# Shaping a nanobody interface against a cupin protein

The starting design was a 124-residue nanobody directed at a cupin domain-containing protein from an unclassified Sporosarcina. All structures and binding outcomes here came from computing and scoring model interfaces, not from measurement.

Target sequence, possibly a single domain: MEKKSLLDYQEFDEKRFTKKNIYTKADSVAFVLNFFPGQEMPAHKHPGMNLTALAIQGNGVFTIDDQETTIMKDELIHCNGNLMIAFKNTSSEKTSIYVILNKADE

Starting nanobody: QVQLVESGGGLVQAGGSLRLSCAASGRTSSLSDMGWFRQAPGKEREFVAAINLSGGSTYYADSVKGRFTISRDNAKNTVYLQMNSLKPEDTAVYYCAAVFVSTTDFHELLFDYWGQGTQVTVSS

Predicted complex (target, then binder):
């Protein structure tokens, strides 16, 4: 059994967003993404995975296959990793997103 | 935004050599590390080698240390895998992969971009 505090993974950097790994298992990983205002994660895919993203602080905009959706604190997105995903902190406050990626069976 | 294209795969006799190339295009300035994974039939994809694009630090799986060398040409946005002393166990599809944020954990789920793969077959 492991117990972790998400606060320990909220580390921000002036030059670019950060990704702080929490755990790595054979078929799943978890991490926290941290964005100062205006920072962004470029578009990419996670083929064969399911993605769960939870805003634990702040807010911003996900772009998923060209559709924009706002995520606010305590909101969760679950989507297929075959979709193109990007994120931008469009707010004036610090934003942290907790992410789990799991291998999909089909 | 980033595309990775592998080349250089093929058929080679045991003891031989091959050099794989991976060309990156698009928003390549967003990448921190590039590397190689491989997947043999019926097996899980496994880490082979990685290189930090700014500092040049290299990392290798134990199974390939001393035989494989990863290198980079930043002017061409290309990473190379020189594979020497090849064994039938090295037969696999080799995938180029890249990450936004440097890591010392080379789990496949942590890599952000992937190529299509190139087949390497080592005959006995």
């Amino acid at each position: 059994m492991e117990k972790k505090s998400l606060l320990d993974y909220q580390e921000f950097d002036e030059k670019r967003f950060t990704k702080k790994n929490i755990y790595t298992k054979a078929d799943s990983v978890a991490f926290v993404l941290n964005f100062f205002p205006g920072q962004e994660m470029p578009a990419h895919k996670h083929p064969g995975m399911n993605l769960t993203a939870l805003a634990i602080q702040g807010n911003g905009v996900f772009t998923i296959d060209d559709q924009e959706t706002t995520i606010m604190k305590d909101e969760l997105i679950h989507c297929n990793g075959n979709l193109m995903i990007a994120f931008k902190n469009t707010s004036s406050e610090k934003t942290s997103i907790y992410v789990i990626l799991n291998k999909a069976d089909e | 935004q980033v595309q990775l294209v592998e080349s250089g795969g093929g058929l080679v006799q045991a003891g031989g050599s091959l050099r794989l190339s991976c060309a990156a295009s698009g928003r390549t300035s967003s990448l921190s590390d590039m590397g190689w994974f491989r997947q043999a039939p019926g097996k899980e994809r496994e880490f082979v080698a990685a290189i930090n694009l700014s500092g040049g630090s290299t990392y290798y799986a134990d199974s390939v240390k001393g035989r494989f060398t990863i290198s980079r040409d930043n002017a061409k946005n290309t990473v190379y895998l020189q594979m020497n002393s090849l064994k039938p166990e090295d037969t696999a599809v080799y995938y180029c992969a890249a990450v936004f944020v440097s890591t010392t954990d080379f789990h496949e789920l942590l890599f952000d971009y992937w190529g299509q793969g190139t087949q390497v077959t080592v005959s006995s």

Residues are numbered sequentially along each chain, without an antibody numbering scheme.

The nanobody sat on the target mainly through CDR3. Its F100 and V101 lay against target F17, while the stretch from D105 to L110 covered the region around target T24 and V29. Binder E44 and E108 formed salt bridges with target K103, and binder D112 formed one with K19. From CDR1, S30 made a backbone hydrogen bond to target R16.

## Variant 1: L110E

Binder L110, in CDR3, rested against target N21 and V29 and made a backbone hydrogen bond to K19. With glutamate there, the design was predicted to bind more weakly than the start, and no reliable binding arrangement emerged. A carboxylate is costly to take out of water, and probably suited the surface of V29 poorly.

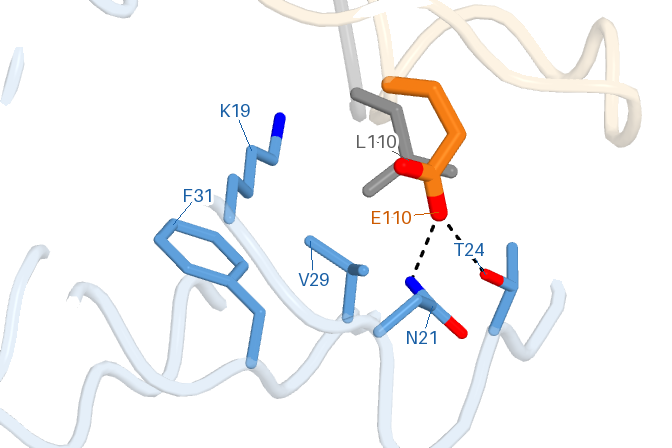
L110E near target K19, N21 and V29, with the old side chain in gray, the new one in orange and target residues in blue. Dashes in these pictures mark polar contacts in a single prediction; the discussion ignores those that don't recur across predictions.

## Variant 2: F100S

The ring of binder F100, also in CDR3, lay among target F17, M41, P42 and H44, and its backbone hydrogen-bonded to R16. The serine variant scored below the starting design. Its placement on the target was uncertain, but a small polar side chain would plausibly leave this largely nonpolar patch uncovered.

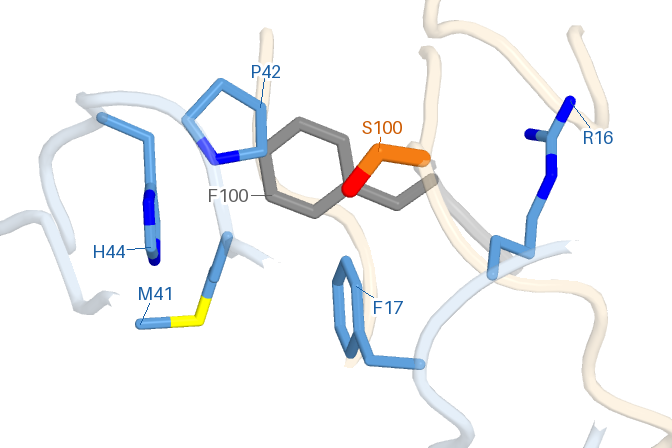
F100S beside target F17, M41, P42 and H44.

## Variant 3: E108Y

This replacement put tyrosine in place of the CDR3 glutamate that paired with target K103. The prediction was essentially unchanged, so E108 stayed. Tyrosine hydrogen-bonded to K103, while binder D105 lost its close fit against T24. A neutral polar partner seemed sufficient for this lysine.

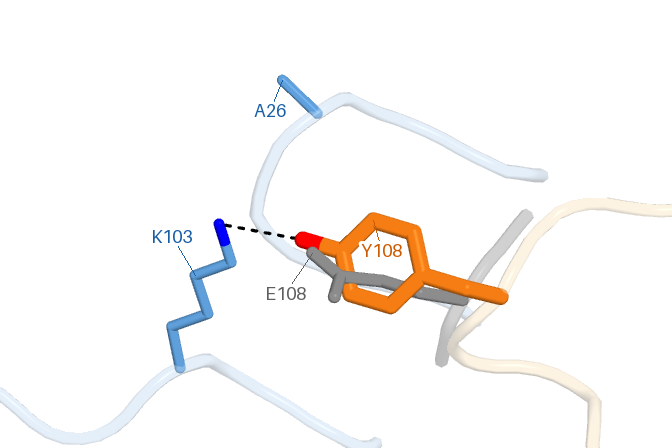
E108Y with target A26 and K103.

## Variant 4: F100Y

Tyrosine added a hydroxyl to the binder ring that contacted target F17, M41, P42 and H44. This variant came out behind the start in the prediction, and could not be positioned with confidence. The patch may have offered neither room nor a hydrogen-bonding partner for the hydroxyl.

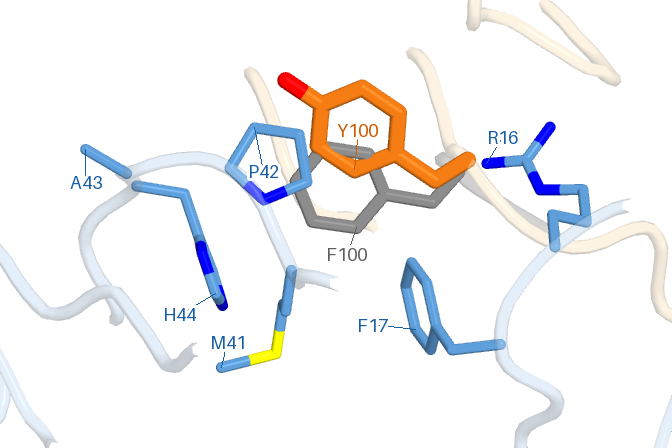
F100Y among target F17, M41, P42 and H44.

## Variant 5: H107N

Binder H107, in CDR3, touched target T24 and V29 and hydrogen-bonded to the backbone of K25 and A26. Asparagine was expected to enhance affinity, and this variant became the best design so far.

N107 kept only the T24 contact and the bond to K25, but binder L110 now reached T24 as well. The compact amide may have let the loop settle more closely while still satisfying the target backbone.

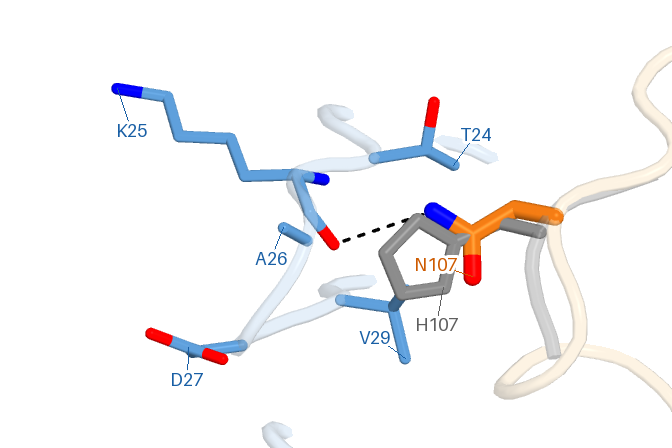
H107N beside target T24, K25, A26 and V29.

## Variant 6: V101I and L109K

Two CDR3 residues changed together. V101 had leaned on target F17 and K19, and L109 had nestled among D27, S28, V29, M49 and K103. The pair scored far below the best design so far, and no dependable complex was modelled. A positive charge beside K103 and the nonpolar V29 and M49 was a plausible cause, though crowding by isoleucine could not be excluded.

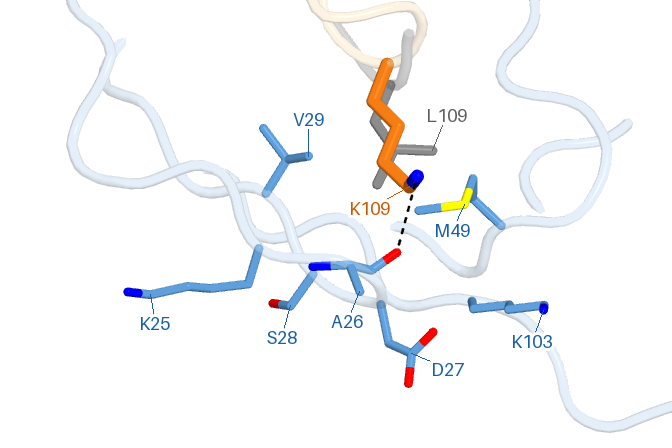
L109K among target D27, V29, M49 and K103.

## Variant 7: D112E

In the best design so far, CDR3 residue D112 touched target H44 but no longer formed its original salt bridge with K19. Lengthening it to glutamate gave a design predicted to bind far more tightly, and the replacement was carried forward alongside H107N.

E112 bridged to K19 while remaining against H44. The extra methylene probably gave the same charge enough reach to serve both target residues at once.

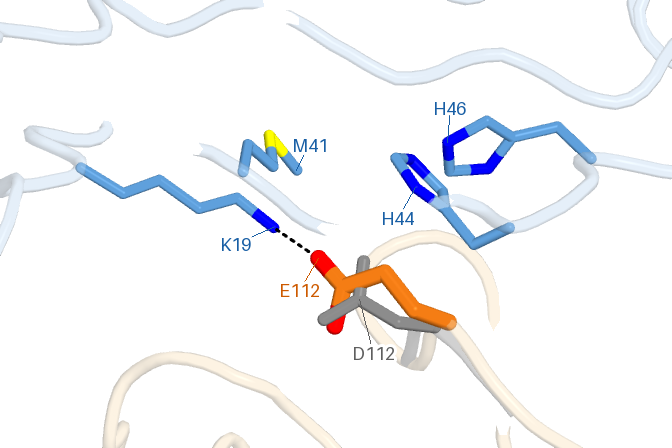
D112E with target K19, M41 and H44.

## Variant 8: R27H and N107G

At this stage binder R27, in CDR1, formed a salt bridge with target E40 and lay against P42. Binder N107 contacted T24 and the K25 backbone. With histidine and glycine in their places, the design was expected to be a much weaker binder.

H27 made no lasting contact, G107 only grazed T24, and binder L109 lost touch with K103. Glycine removed the amide and may have loosened the loop, but the two replacements' effects could not be separated.

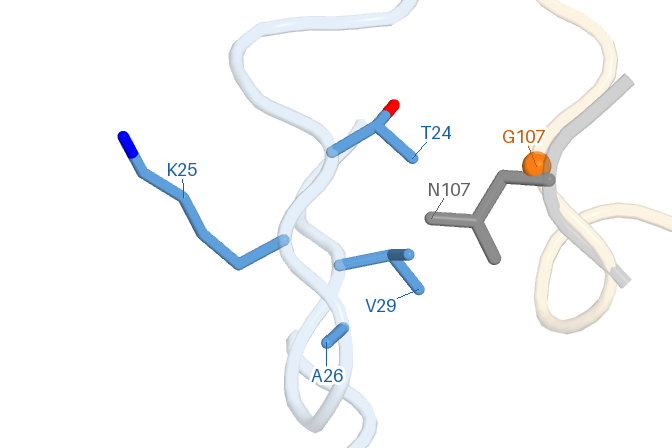
N107G near target T24, K25 and A26.

## Variant 9: D105R

Binder D105, in CDR3, sat against target T24 and hydrogen-bonded to it. The arginine variant came out far behind in the prediction. R105 scarcely reached T24, and binder L110 also lost its contact there. The long, positive side chain apparently could not reproduce the short-range bond, and may have disturbed the neighboring loop.

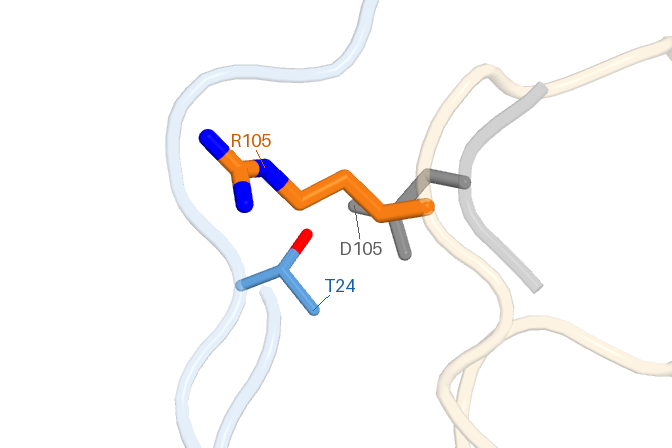
D105R beside target T24.

## Variant 10: F100V

Valine offered a small, branched hydrocarbon in place of the binder ring lying against target F17, M41, P42 and H44. It was expected to reduce affinity sharply.

V100 kept the backbone bond to R16 and the contacts with F17 and P42, but fell short of M41 and H44. Binder E112 picked up M41, evidently without compensating. Nonpolar character alone seemed insufficient if the side chain was too short.

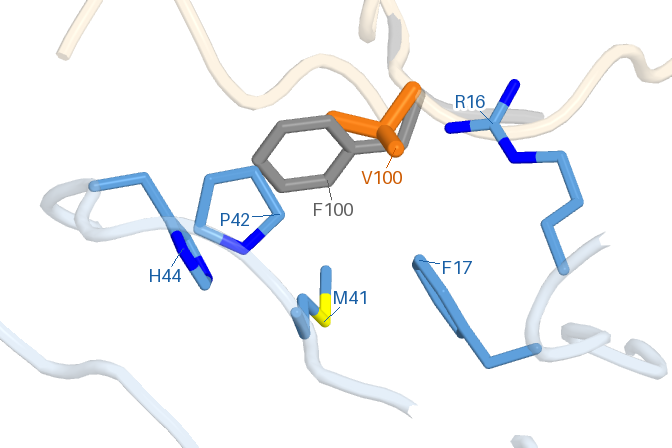
F100V with target F17, M41, P42 and H44.

## Variant 11: R27S and N107D

Serine replaced the binder arginine that engaged target E40 and P42, and aspartate replaced the asparagine that engaged T24 and K25. Together they scored far below the best design so far.

S27 had no persistent partner. D107 still touched T24 but lost the bond to the K25 backbone, and binder L110 slipped off T24, although Y113 gained contact with A43. Unlike asparagine, charged aspartate cannot donate a side-chain hydrogen bond, which may have mattered, but the change at position 27 could also have contributed.

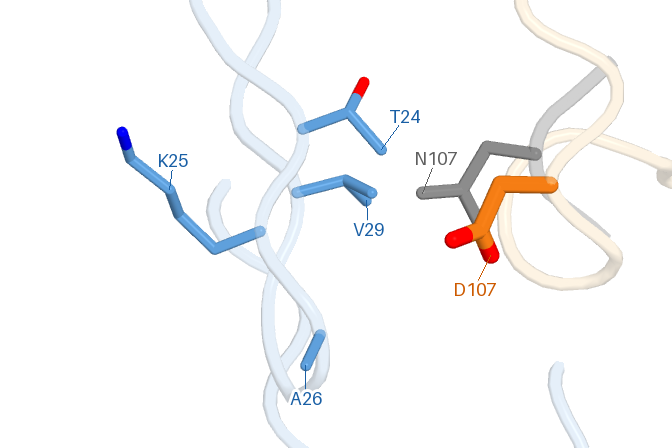
N107D beside target T24, K25 and A26.

## Variant 12: S30D and S57N

Binder S30, in CDR1, made a backbone hydrogen bond to target R16, whereas S57, in CDR2, had no regular target contact. The double replacement came out about level in the prediction and was not kept. D30 preserved the bond and added contact with P42, while N57 stayed outside the interface. A bond made through the backbone can often survive a change of side chain.

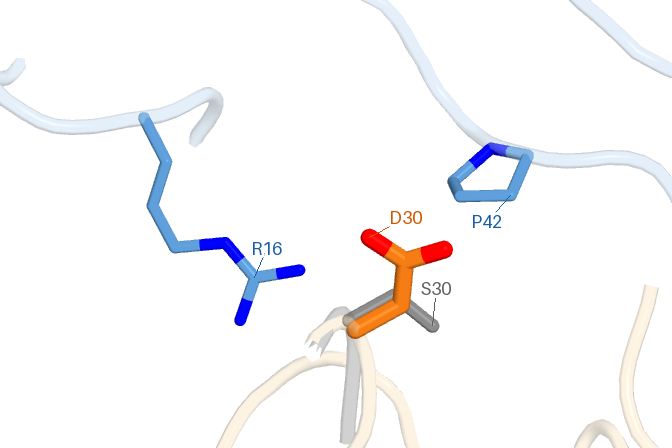
S30D near target R16 and P42.

## Variant 13: R27Q and F100L

Glutamine replaced the binder arginine paired with target E40, and leucine replaced the phenylalanine on the F17 patch. The combination was predicted to bind more tightly, and both replacements joined the best design so far.

Q27 gave up the salt bridge and only brushed P42. L100 lost H44 but kept the backbone bond to R16 and the contacts with F17, P42 and M41, the last of which valine had missed. Binder E112 also reached M41. Leucine may have been long enough to cover the patch while leaving room for E112, though neither replacement could be credited alone. The salt bridge to E40 appeared dispensable, at least in this combination.

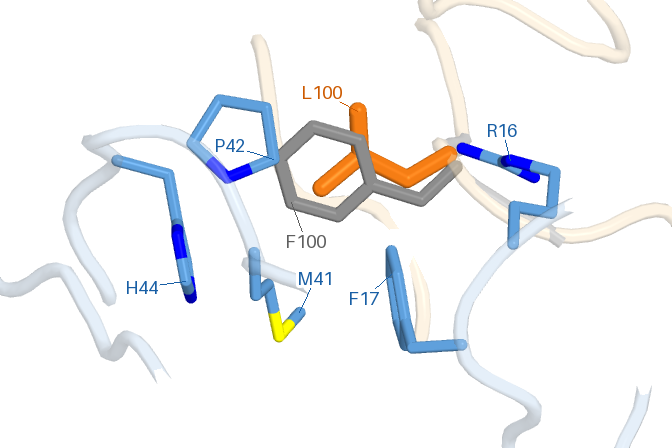
F100L among target F17, M41, P42 and H44.

## Variant 14: Y113N

Binder Y113, near the end of CDR3, lay against target H44 and hydrogen-bonded to the backbone of A43. With asparagine, the design was expected to be a weaker binder. N113 made no sustained contact, probably because it lacked both the reach and the flat surface of tyrosine.

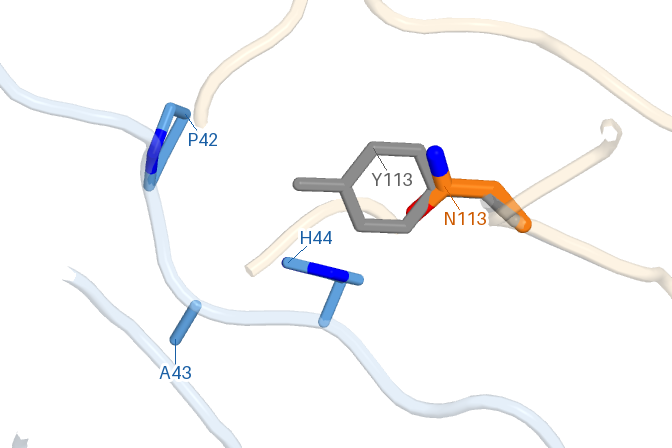
Y113N near target P42, A43 and H44.

## Variant 15: L109H

Histidine took the place of the binder leucine surrounded by target D27, S28, V29, M49 and K103. The variant scored about the same as the best design so far, so leucine remained.

H109 kept V29 and M49 and added a hydrogen bond to the A26 backbone. Elsewhere in the binder, Y113 gained contact with A43 and E108 lost its salt bridge to K103. The gains and losses apparently balanced.

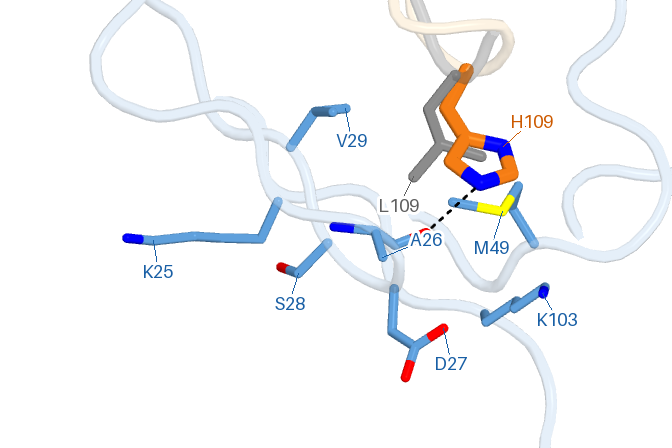
L109H with target A26, V29, M49 and K103.

## Variant 16: L110Y

Binder L110 now rested on target N21, T24 and V29, with its backbone bonded to K19. Tyrosine at this position was predicted to bind far more weakly.

Y110 nevertheless kept those contacts and added hydrogen bonds to T24 and the Y23 backbone, while binder Y113 gained contact with A43. The contacts did not explain the result, although strain from the larger ring or the cost of burying its hydroxyl was possible.

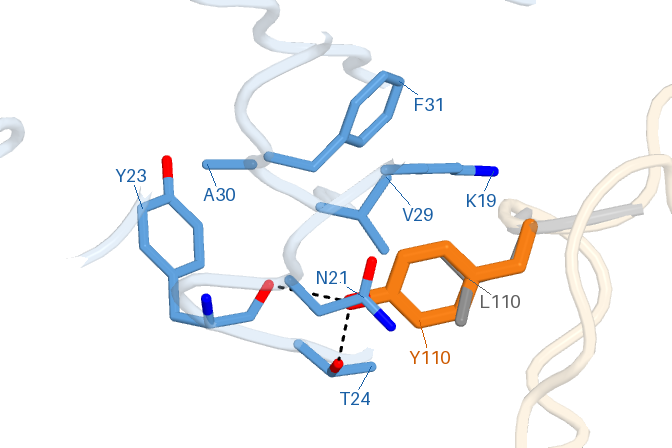
L110Y among target K19, N21, Y23, T24 and V29.

## What the target wants from a binder

The best design overall was variant 13, carrying R27Q, F100L, H107N and D112E. It scored far above the start, with a confidently modelled interface.

Final nanobody: QVQLVESGGGLVQAGGSLRLSCAASGQTSSLSDMGWFRQAPGKEREFVAAINLSGGSTYYADSVKGRFTISRDNAKNTVYLQMNSLKPEDTAVYYCAAVLVSTTDFNELLFEYWGQGTQVTVSS

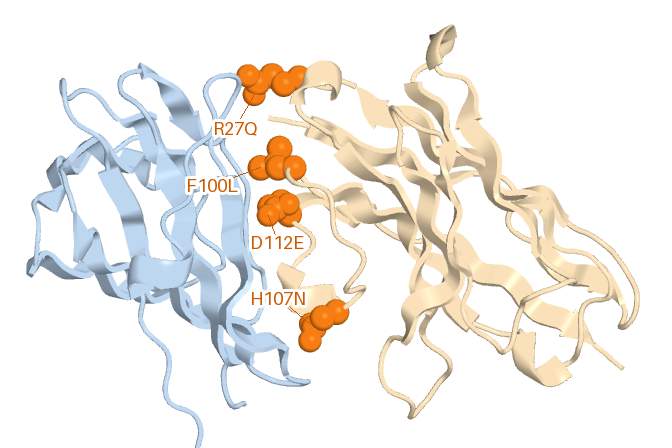
The whole final complex, with the target in pale blue, the binder in pale orange and side chains that differ from the start as orange spheres.

The predictions favored an interface carried by CDR3, with well-fitted nonpolar side chains. Binder position 100 needed to cover target F17, M41 and P42, as leucine and phenylalanine did, while serine, valine and tyrosine fared worse. Position 110 favored leucine against V29 over either a charge or a large ring. Position 109 accepted leucine or histidine against V29 and M49, whereas lysine there, tried only with V101I, did poorly.

Among polar contacts, the predictions favored reach and fit: glutamate at 112 to span target K19 and H44, aspartate at 105 beside T24, asparagine at 107 for the K25 backbone, and tyrosine at 113 for A43 and H44. Binder positions 30, 57 and 108 tolerated the replacements tried. The changes to avoid were arginine at 105, shortening 113 to asparagine and, less certainly, glycine or aspartate at 107. Extra hydrogen bonds alone did not ensure stronger predicted binding.